Substitutions in an antibody Fv against a Gemmatimonadota cupin protein

The starting design was an antibody Fv modelled against a patch of strands and loops on a cupin domain-containing protein from Gemmatimonadota, with both variable domains touching the target.

Target sequence: MKVMDVSAAAAAAVSANPTRPATAVVHDTPAVRLVVFRIEPGQQVAPHTNPGTVLLTVLSGRGTISGDGETHEVGEGSLVAYSRGELHAMRAGAEPFCLLATIIHPA

Starting design: VH: EVQLVQSGAEVKKPGASVKVSCKASGFIIADHRIHWVRQRPGQGLEWIGWIKASYGKSMFDPKFQGKARITVDASISTAYLELSRLRSDDTAVYYCSRLQLLYWGQGTLVTVSS VL: AVVMTQTPLSLPVTLGQPASISCKSSQSFVPKFGAYFLNWFQQRPGQSPKRLIYLASERDSGVPDRFSGSGSGTDFTLKISRVEAEDLGVYYCWQSQKSPSTFGQGTKLEIK

A model of the two together, with the target as the first chain:
Amino acid sequence: MKVMDVSAAAAAAVSANPTRPATAVVHDTPAVRLVVFRIEPGQQVAPHTNPGTVLLTVLSGRGTISGDGETHEVGEGSLVAYSRGELHAMRAGAEPFCLLATIIHPA
Amino acid sequence: EVQLVQSGAEVKKPGASVKVSCKASGFIIADHRIHWVRQRPGQGLEWIGWIKASYGKSMFDPKFQGKARITVDASISTAYLELSRLRSDDTAVYYCSRLQLLYWGQGTLVTVSS
Amino acid sequence: AVVMTQTPLSLPVTLGQPASISCKSSQSFVPKFGAYFLNWFQQRPGQSPKRLIYLASERDSGVPDRFSGSGSGTDFTLKISRVEAEDLGVYYCWQSQKSPSTFGQGTKLEIK
């Protein structure tokens, strides 16, 4: 059993580049990868795909999440489920926007 | 695995209607935009429109507005393209597709002949 | 509607040589999330179209690295670094950035 404080991990995450969101891998197994994001106002995660199933859970703040030609404003407690190969992008609003990405690898 | 399997070829007379089906597996069809694309013989690809049934929303290229209707029956995981008042220049292969046209059905030939 | 103009419409090539296909839009695209929603498709004879490139420059899974896409604004290009026999067919650009989504006319790649 592994207990993780994902909110604390997002707060402590570091960015490789100050213009890019901070990220941290908090769990990584052959079946599933968990990554936390902290996106500051003015930052975004550009459109990209994943071969696995991606679930985005909003941990704190508000922001914009997009996929398959749609864009939605979301906040704490929102969950977004992507299909495999679906484009996804994220952008912070006026406040820091923290997300948990759950990536279920293809079998 | 994600699959889109379309109904078989159709032969129709001018003035008739046709309903082409697209059966999905591996995802909940109502939660996604399902696109339709046609290709007339020897011609390029033409985007028709899409539906997202869970939102009750659709979008069409203006040249198909009033000609094409897109519907979904989620209980059998199937999308439909219905074309009305068929003309000979509606003869084409009709494809369904999803995820910004990443996944494609095998196509359905609709032939309209007098 | 945005008109996508491909050049050339027919492209005869020698196997092993490079090929380049242009797609030009009638309206300049402003990036969305820093990207252009411009896609490239390959259609081999008798087959459904297959997406090769998305976001102007990203290859889909399983697409050989001899295919590359580039461009911005109005001008987009698909390149094949070394044409192989299996590359025969028609290539289409498709924009999904402005409604309605529109295809280019197609470019037929032919082996000399």
């Amino acid at each position: 059993m592994k207990v993780m404080d994902v909110s604390a991990a997002a707060a402590a995450a570091v960015s490789a580049n100050p213009t890019r969101p901070a990220t941290a891998v908090v769990h990584d197994t052959p079946a599933v990868r968990l990554v936390v994001f902290r996106i500051e106002p003015g930052q975004q995660v550009a459109p990209h795909t994943n071969p696995g199933t991606v679930l985005l859970t909003v941990l704190s703040g508000r922001g914009t999440i997009s996929g398959d030609g749609e864009t939605h404003e979301v906040g704490e407690g929102s969950l977004v489920a992507y299909s495999r190969g679906e484009l996804h992008a994220m952008r912070a609003g006026a406040e820091p926007f923290c997300l948990l990405a759950t990536i279920i690898h293809p079998a | 695995e994600v699959q889109l399997v379309q109904s078989g070829a159709e032969v129709k007379k001018p003035g008739a209607s046709v309903k082409v089906s697209c059966k999905a597996s591996g995802f909940i069809i109502a939660d996604h935009r399902i696109h339709w694309v046609r290709q007339r013989p020897g011609q390029g690809l033409e985007w028709i429109g899409w539906i997202k049934a869970s939102y009750g929303k659709s979008m069409f290229d203006p040249k198909f507005q009033g000609k094409a209707r897109i519907t979904v029956d989620a209980s059998i995981s199937t999308a439909y393209l219905e074309l009305s008042r068929l003309r000979s220049d509606d003869t084409a292969v009709y494809y369904c597709s999803r995820l910004q046209l990443l996944y494609w059905g095998q196509g359905t030939l609709v032939t309209v002949s007098s | 509607a945005v008109v996508m103009t491909q050049t050339p419409l027919s492209l005869p090539v020698t196997l092993g040589q490079p090929a380049s296909i242009s797609c030009k839009s009638s309206q300049s695209f402003v990036p969305k999330f820093g990207a252009y929603f411009l896609n490239w498709f390959q259609q081999r004879p008798g087959q459904s179209p297959k997406r090769l490139i998305y976001l102007a420059s990203e290859r889909d899974s399983g697409v050989p690295d001899r295919f590359s896409g580039s461009g911005s604004g109005t001008d987009f290009t698909l390149k094949i670094s070394r044409v192989e026999a299996e590359d025969l067919g028609v290539y289409y650009c498709w924009q999904s950035q402005k409604s309605p989504s529109t295809f280019g006319q197609g470019t037929k790649l032919e082996i000399k």

Residues are numbered sequentially along each chain, not by an antibody scheme. Light-chain Phe33, in CDR-L1, lay against target Pro47, Ser66, Ala89 and Arg91, and its backbone hydrogen-bonded to target Gln44. Light-chain Ala35, Phe37 and Leu55 also met target Pro47, with the latter two reaching Leu87. Light-chain Tyr54, a framework residue, touched target Leu87 and hydrogen-bonded to Thr49.

The heavy-chain contacts were more polar. Heavy-chain Lys52 formed a salt bridge with target Glu70. Hydrogen bonds joined heavy-chain Tyr55 to target Glu70 and His72, heavy-chain His32 to target Ser83, and heavy-chain Arg33 to the backbone of target Gly69. Heavy-chain Leu99 rested on target Glu86.

All structures and effects on binding were computed, not measured. Each variant was made from and compared with the best design so far, called the parent.

Variant 1 changed heavy-chain Tyr55 to Asp, light-chain Lys32 to Arg and light-chain Phe33 to Pro, and was a far poorer predicted binder. It had no reliable bound position, so its contacts were unknown. Proline lacks both an aromatic ring and a backbone NH, and may have disrupted the fit around target Pro47 and Gln44. The accompanying substitutions could also have contributed.

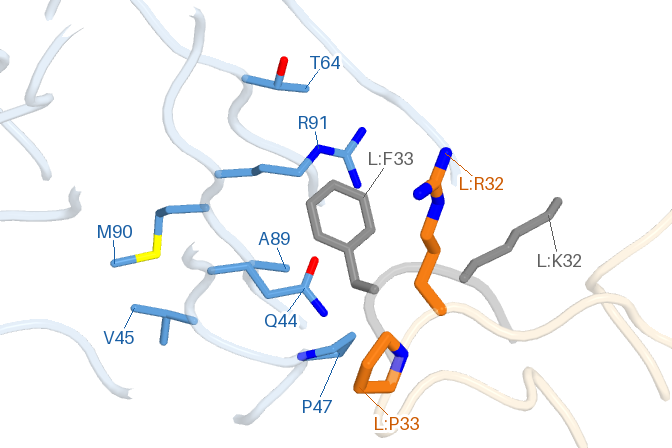
Light-chain Phe33 to Pro and Lys32 to Arg, overlaid on the parent's pose, with old side chains gray, new ones orange and target residues including Gln44, Pro47 and Arg91 blue. Throughout, dashed lines are the polar contacts of just the one model drawn; the description keeps to bonds found in a majority of the models.

Variant 2, with heavy-chain Leu102 to Val, light-chain Phe37 to Thr and light-chain Leu55 to Phe, was expected to reduce affinity greatly. In the parent, heavy-chain Leu102 only grazed target Gly85, whereas both light-chain residues covered target Pro47 and Leu87. Shrinking one while enlarging the other plausibly spoiled that nonpolar fit, although the modelled complex was too uncertain to show it.

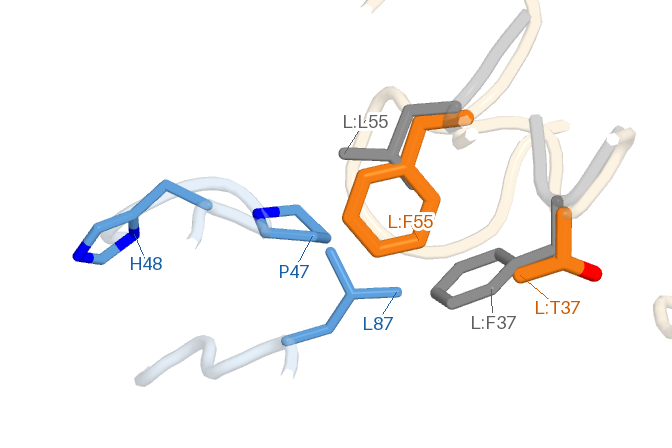
Light-chain Leu55 to Phe and Phe37 to Thr, overlaid on the parent's pose beside target Pro47, His48 and Leu87.

Variant 3 carried only light-chain Leu55 to Asp and was a much poorer predicted binder. This substitution alone was enough to leave the Fv without a dependable placement. The leucine had lain against target Pro47 and Leu87, where a carboxylate would probably have to shed water without gaining a polar partner.

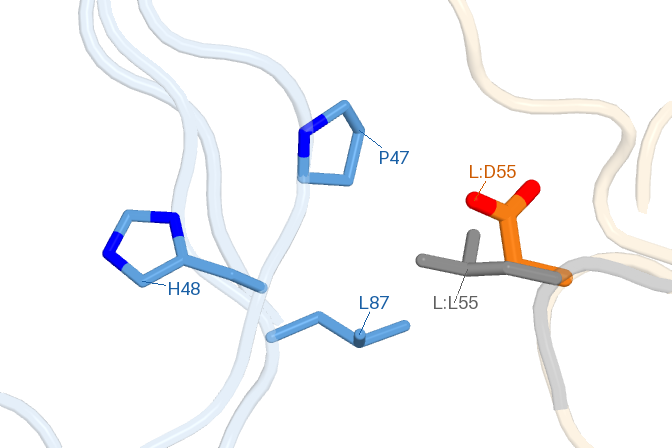
Light-chain Leu55 to Asp, superimposed on the parent's pose with target Pro47, His48 and Leu87.

In variant 4, heavy-chain Arg98 to Glu, light-chain Gly34 to Arg and light-chain Tyr54 to Leu were together expected to reduce affinity. The arginine and glycine had been marginal contacts, near target Ser83 and Gln44 respectively. Leucine could not supply the tyrosine's hydrogen bond to target Thr49, which was one possible cause, but no trustworthy structure emerged to confirm it.

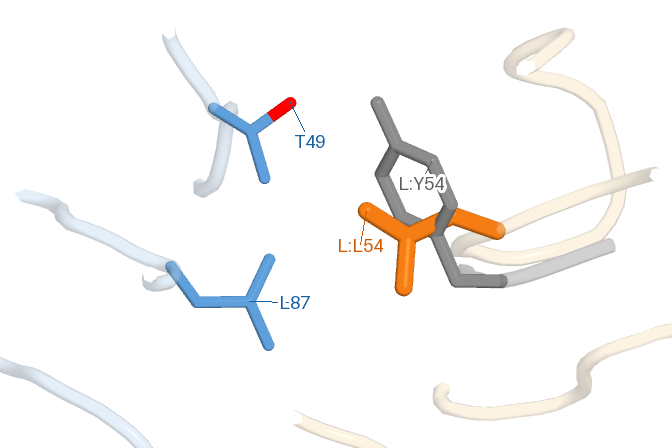
Light-chain Tyr54 to Leu beside target Thr49 and Leu87.

Variant 5 combined heavy-chain Tyr55 to Leu with light-chain Phe29 to Leu, and predicted affinity was essentially unchanged. Heavy-chain Leu55 lost the hydrogen bonds to target Glu70 and His72 and merely brushed Glu70, while light-chain position 29 had no consistent contact in either form. Those hydrogen bonds therefore seemed dispensable. The parent was retained.

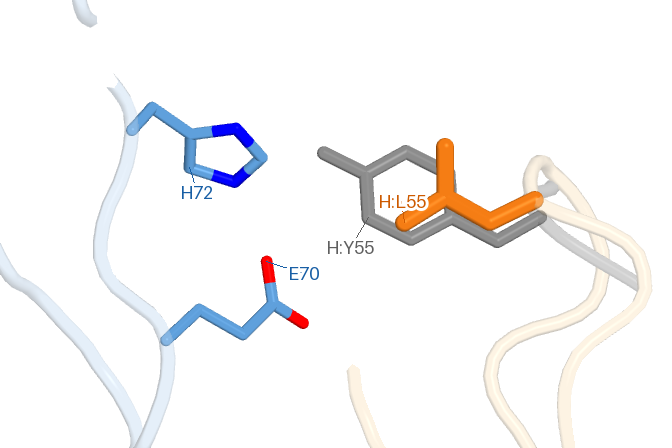
Heavy-chain Tyr55 to Leu beside target Glu70 and His72.

Variant 6 changed light-chain Ala35 to Leu and Phe37 to Leu, giving a far poorer predicted binder. Both original residues touched target Pro47, and the variant could not be placed with confidence. Since both replacements were nonpolar, shape probably mattered here: leucine may have crowded the alanine's site, failed to replace the flat ring, or both.

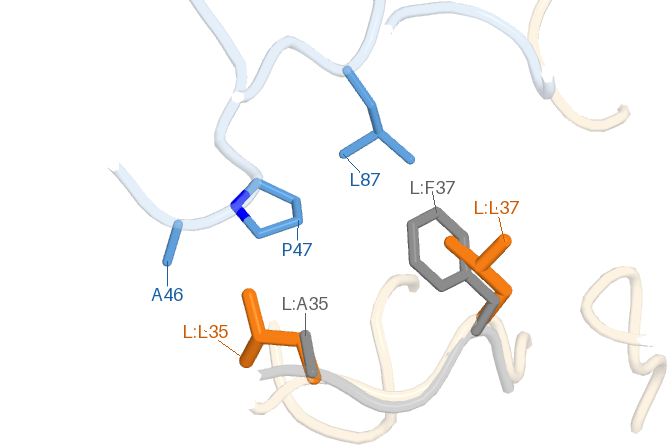
Light-chain Ala35 to Leu and Phe37 to Leu, overlaid on the parent's pose near target Ala46, Pro47 and Leu87.

Variant 7 introduced heavy-chain Lys52 to His, light-chain Phe33 to Tyr and light-chain Tyr54 to Ile, and was expected to reduce affinity sharply. Its binding geometry was unresolved. Histidine, being mostly neutral, would poorly replace the salt bridge to target Glu70, and isoleucine has no hydroxyl for target Thr49. The new tyrosine also brought a hydroxyl to a closely packed ring. Any of these could have been responsible.

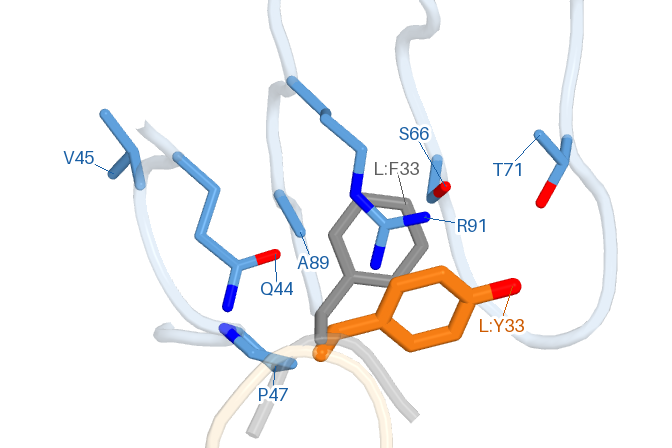
Light-chain Phe33 to Tyr among target residues including Pro47, Ser66, Ala89 and Arg91.

Variant 8, with heavy-chain Arg33 to Lys and light-chain Tyr54 to Arg, was a poorer predicted binder. Lysine kept the charge but might not have reproduced the hydrogen bond to the target's Gly69 backbone. Arginine put a charge where an aromatic ring had met target Thr49 and Leu87. With no credible bound model, both explanations remained tentative.

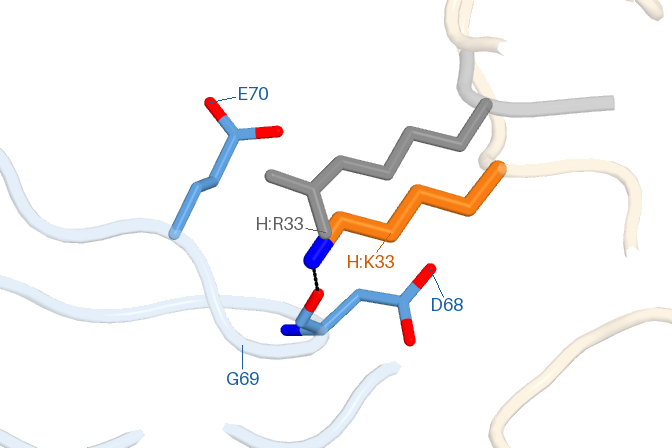
Heavy-chain Arg33 to Lys near target Asp68, Gly69 and Glu70.

In variant 9, heavy-chain Leu99 to Ile and light-chain Phe33 to Gly were expected to reduce affinity. The new contacts could not be established. The first substitution was a modest reshaping beside target Glu86. The second removed the whole side chain that spanned target Pro47, Ser66, Ala89 and Arg91, making it the likelier cause.

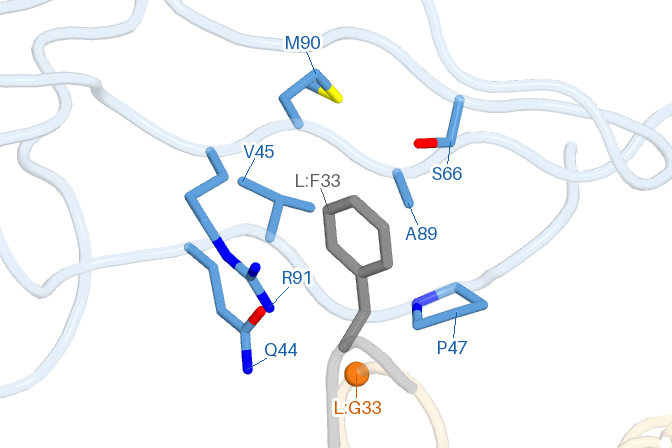
Light-chain Phe33 to Gly with target residues including Pro47, Ser66, Ala89 and Arg91.

Variant 10 changed heavy-chain Tyr55 to Arg, heavy-chain Leu102 to Arg and light-chain Phe37 to Tyr, and was a better predicted binder. Heavy-chain Arg55 traded the tyrosine's hydrogen bonds for a salt bridge to target Glu70, while heavy-chain Arg102 made no lasting contact. Light-chain Tyr37 preserved the aromatic packing on target Pro47 and Leu87. The charge pairing may have helped, but no substitution was tested alone. This variant replaced the starting design as the parent.

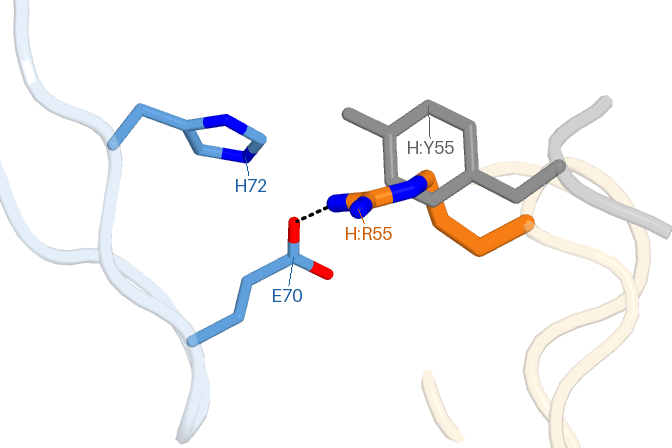
Heavy-chain Tyr55 to Arg beside target Glu70 and His72.

Variant 11 paired heavy-chain Arg55 to Gln with light-chain Phe33 to Leu and was a poorer predicted binder. The salt bridge to target Glu70 became a hydrogen bond. The parent's phenylalanine had touched target Pro47, Ser66, Thr71, Ala89, Met90 and Arg91, whereas leucine reached only Pro47 and Arg91. Light-chain Tyr37 also left target Pro47. A new hydrogen bond from heavy-chain Arg98 to target Ser83 apparently did not compensate.

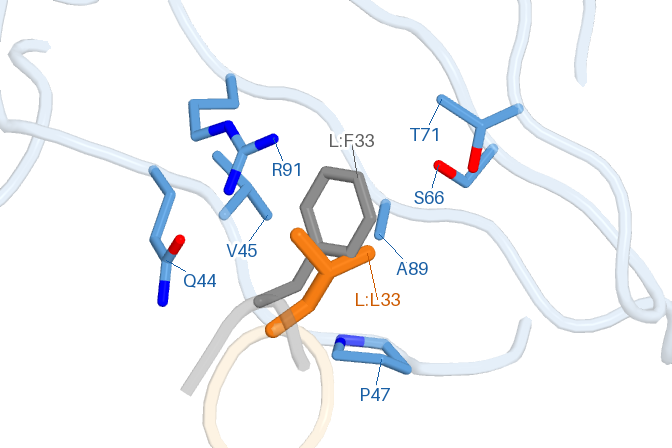
Light-chain Phe33 to Leu with target residues including Pro47, Ser66, Thr71 and Arg91.

Variant 12 carried only light-chain Ser99 to Asp, which was expected to enhance affinity. Neither residue touched the target consistently, so the contacts did not explain the gain. The variant became the parent.

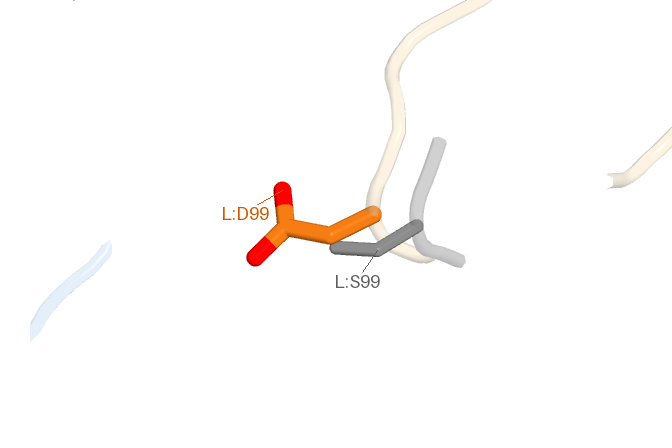
Light-chain Ser99 to Asp, with no target residue near enough to be shown.

Variant 13 changed heavy-chain Arg55 to Glu and Gln100 to Leu, yielding a better predicted binder. In this parent, the arginine only skimmed target Glu70 and His72, so there was apparently little to lose. Glutamate hydrogen-bonded to target His72, although it sat near the like charge of Glu70. Leucine packed against target Asp68 where glutamine had made a hydrogen bond. Meanwhile, heavy-chain Arg33 shifted from target Gly69 to Glu70, and light-chain Tyr37 lost touch with target Leu87. The gain could not be assigned to either substitution, and both were carried forward.

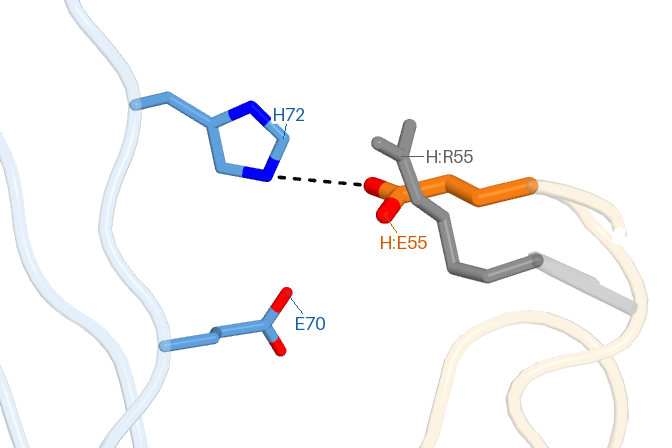
Heavy-chain Arg55 to Glu beside target Glu70 and His72.

In variant 14, heavy-chain Glu55 to Arg, heavy-chain Leu99 to Gly and light-chain Pro100 to Arg were expected to enhance affinity. Heavy-chain Arg55 lay against target His72 and hydrogen-bonded to it, and the like-charge pairing with Glu70 was gone. Heavy-chain Gly99 gave up target Glu86 and scarcely reached Asp68, while light-chain Arg100 had no persistent contact. Elsewhere, heavy-chain Leu100 gained target Leu87, and light-chain Lys32 hydrogen-bonded to the backbone of target Gly69. Relief of repulsion or a more flexible CDR-H3 may have contributed. This variant became the parent.

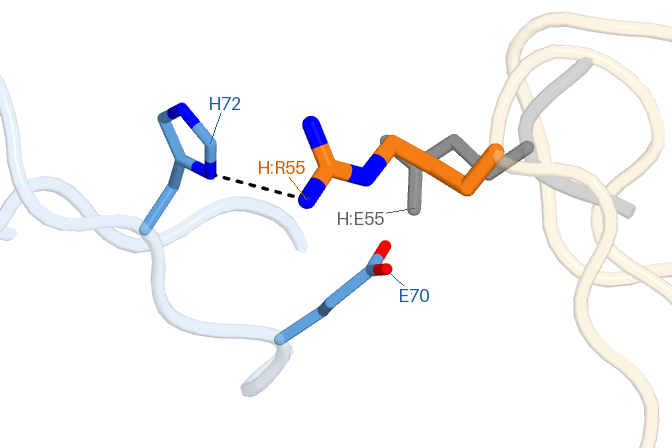
Heavy-chain Glu55 to Arg beside target Glu70 and His72.

Variant 15 changed light-chain Phe33 to Leu and Leu55 to Met and was a poorer predicted binder. Methionine kept the contacts with target Pro47 and Leu87. Light-chain Leu33 retained target Ala89 and Arg91 but lost Pro47, Thr64, Ser66, Thr71 and Met90, and light-chain Tyr37 again left target Pro47. The resemblance to variant 11 pointed to the missing ring, although neither variant isolated it.

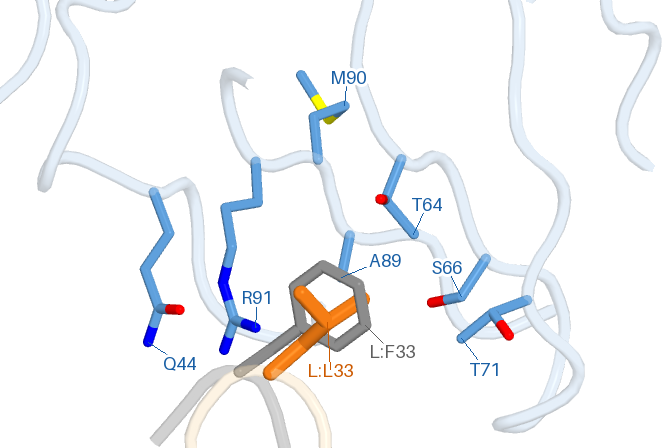
Light-chain Phe33 to Leu with target residues including Thr64, Ser66, Ala89 and Arg91.

Variant 14 was the best design overall and a far better predicted binder than the start. Its confidently modelled complex carried heavy-chain Tyr55 to Arg, Leu99 to Gly, Gln100 to Leu and Leu102 to Arg, together with light-chain Phe37 to Tyr, Ser99 to Asp and Pro100 to Arg.

Final design: VH: EVQLVQSGAEVKKPGASVKVSCKASGFIIADHRIHWVRQRPGQGLEWIGWIKASRGKSMFDPKFQGKARITVDASISTAYLELSRLRSDDTAVYYCSRGLLRYWGQGTLVTVSS VL: AVVMTQTPLSLPVTLGQPASISCKSSQSFVPKFGAYYLNWFQQRPGQSPKRLIYLASERDSGVPDRFSGSGSGTDFTLKISRVEAEDLGVYYCWQSQKDRSTFGQGTKLEIK

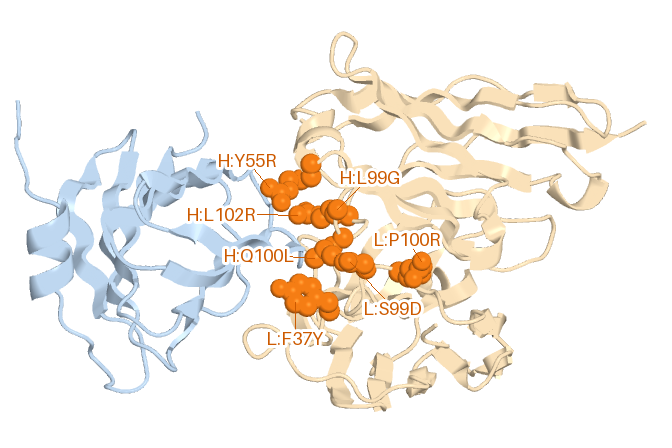
The whole final complex, with the target pale blue, the binder pale orange and side chains that differ from the start as orange spheres.

Against this target, the predictions favored a closely fitted, largely nonpolar light-chain surface over target Pro47, Leu87 and the adjoining strands. That meant phenylalanine at light-chain position 33, a small residue at 35, an aromatic ring at 37, tyrosine at 54 and leucine at 55. Around this core, the best design kept heavy-chain Lys52 paired with target Glu70 and heavy-chain His32 hydrogen-bonded to target Ser83, and added nonpolar heavy-chain Leu100 against target Asp68 and Leu87. Heavy-chain position 55 accepted varied chemistry, ending as arginine against target His72, and light-chain Asp99 was favored without a direct contact.

The clearest thing to avoid was aspartate at light-chain position 55. The predictions also disfavored every variant that replaced light-chain Phe33 or removed the ring at light-chain position 37 or 54, though that evidence came from combined substitutions.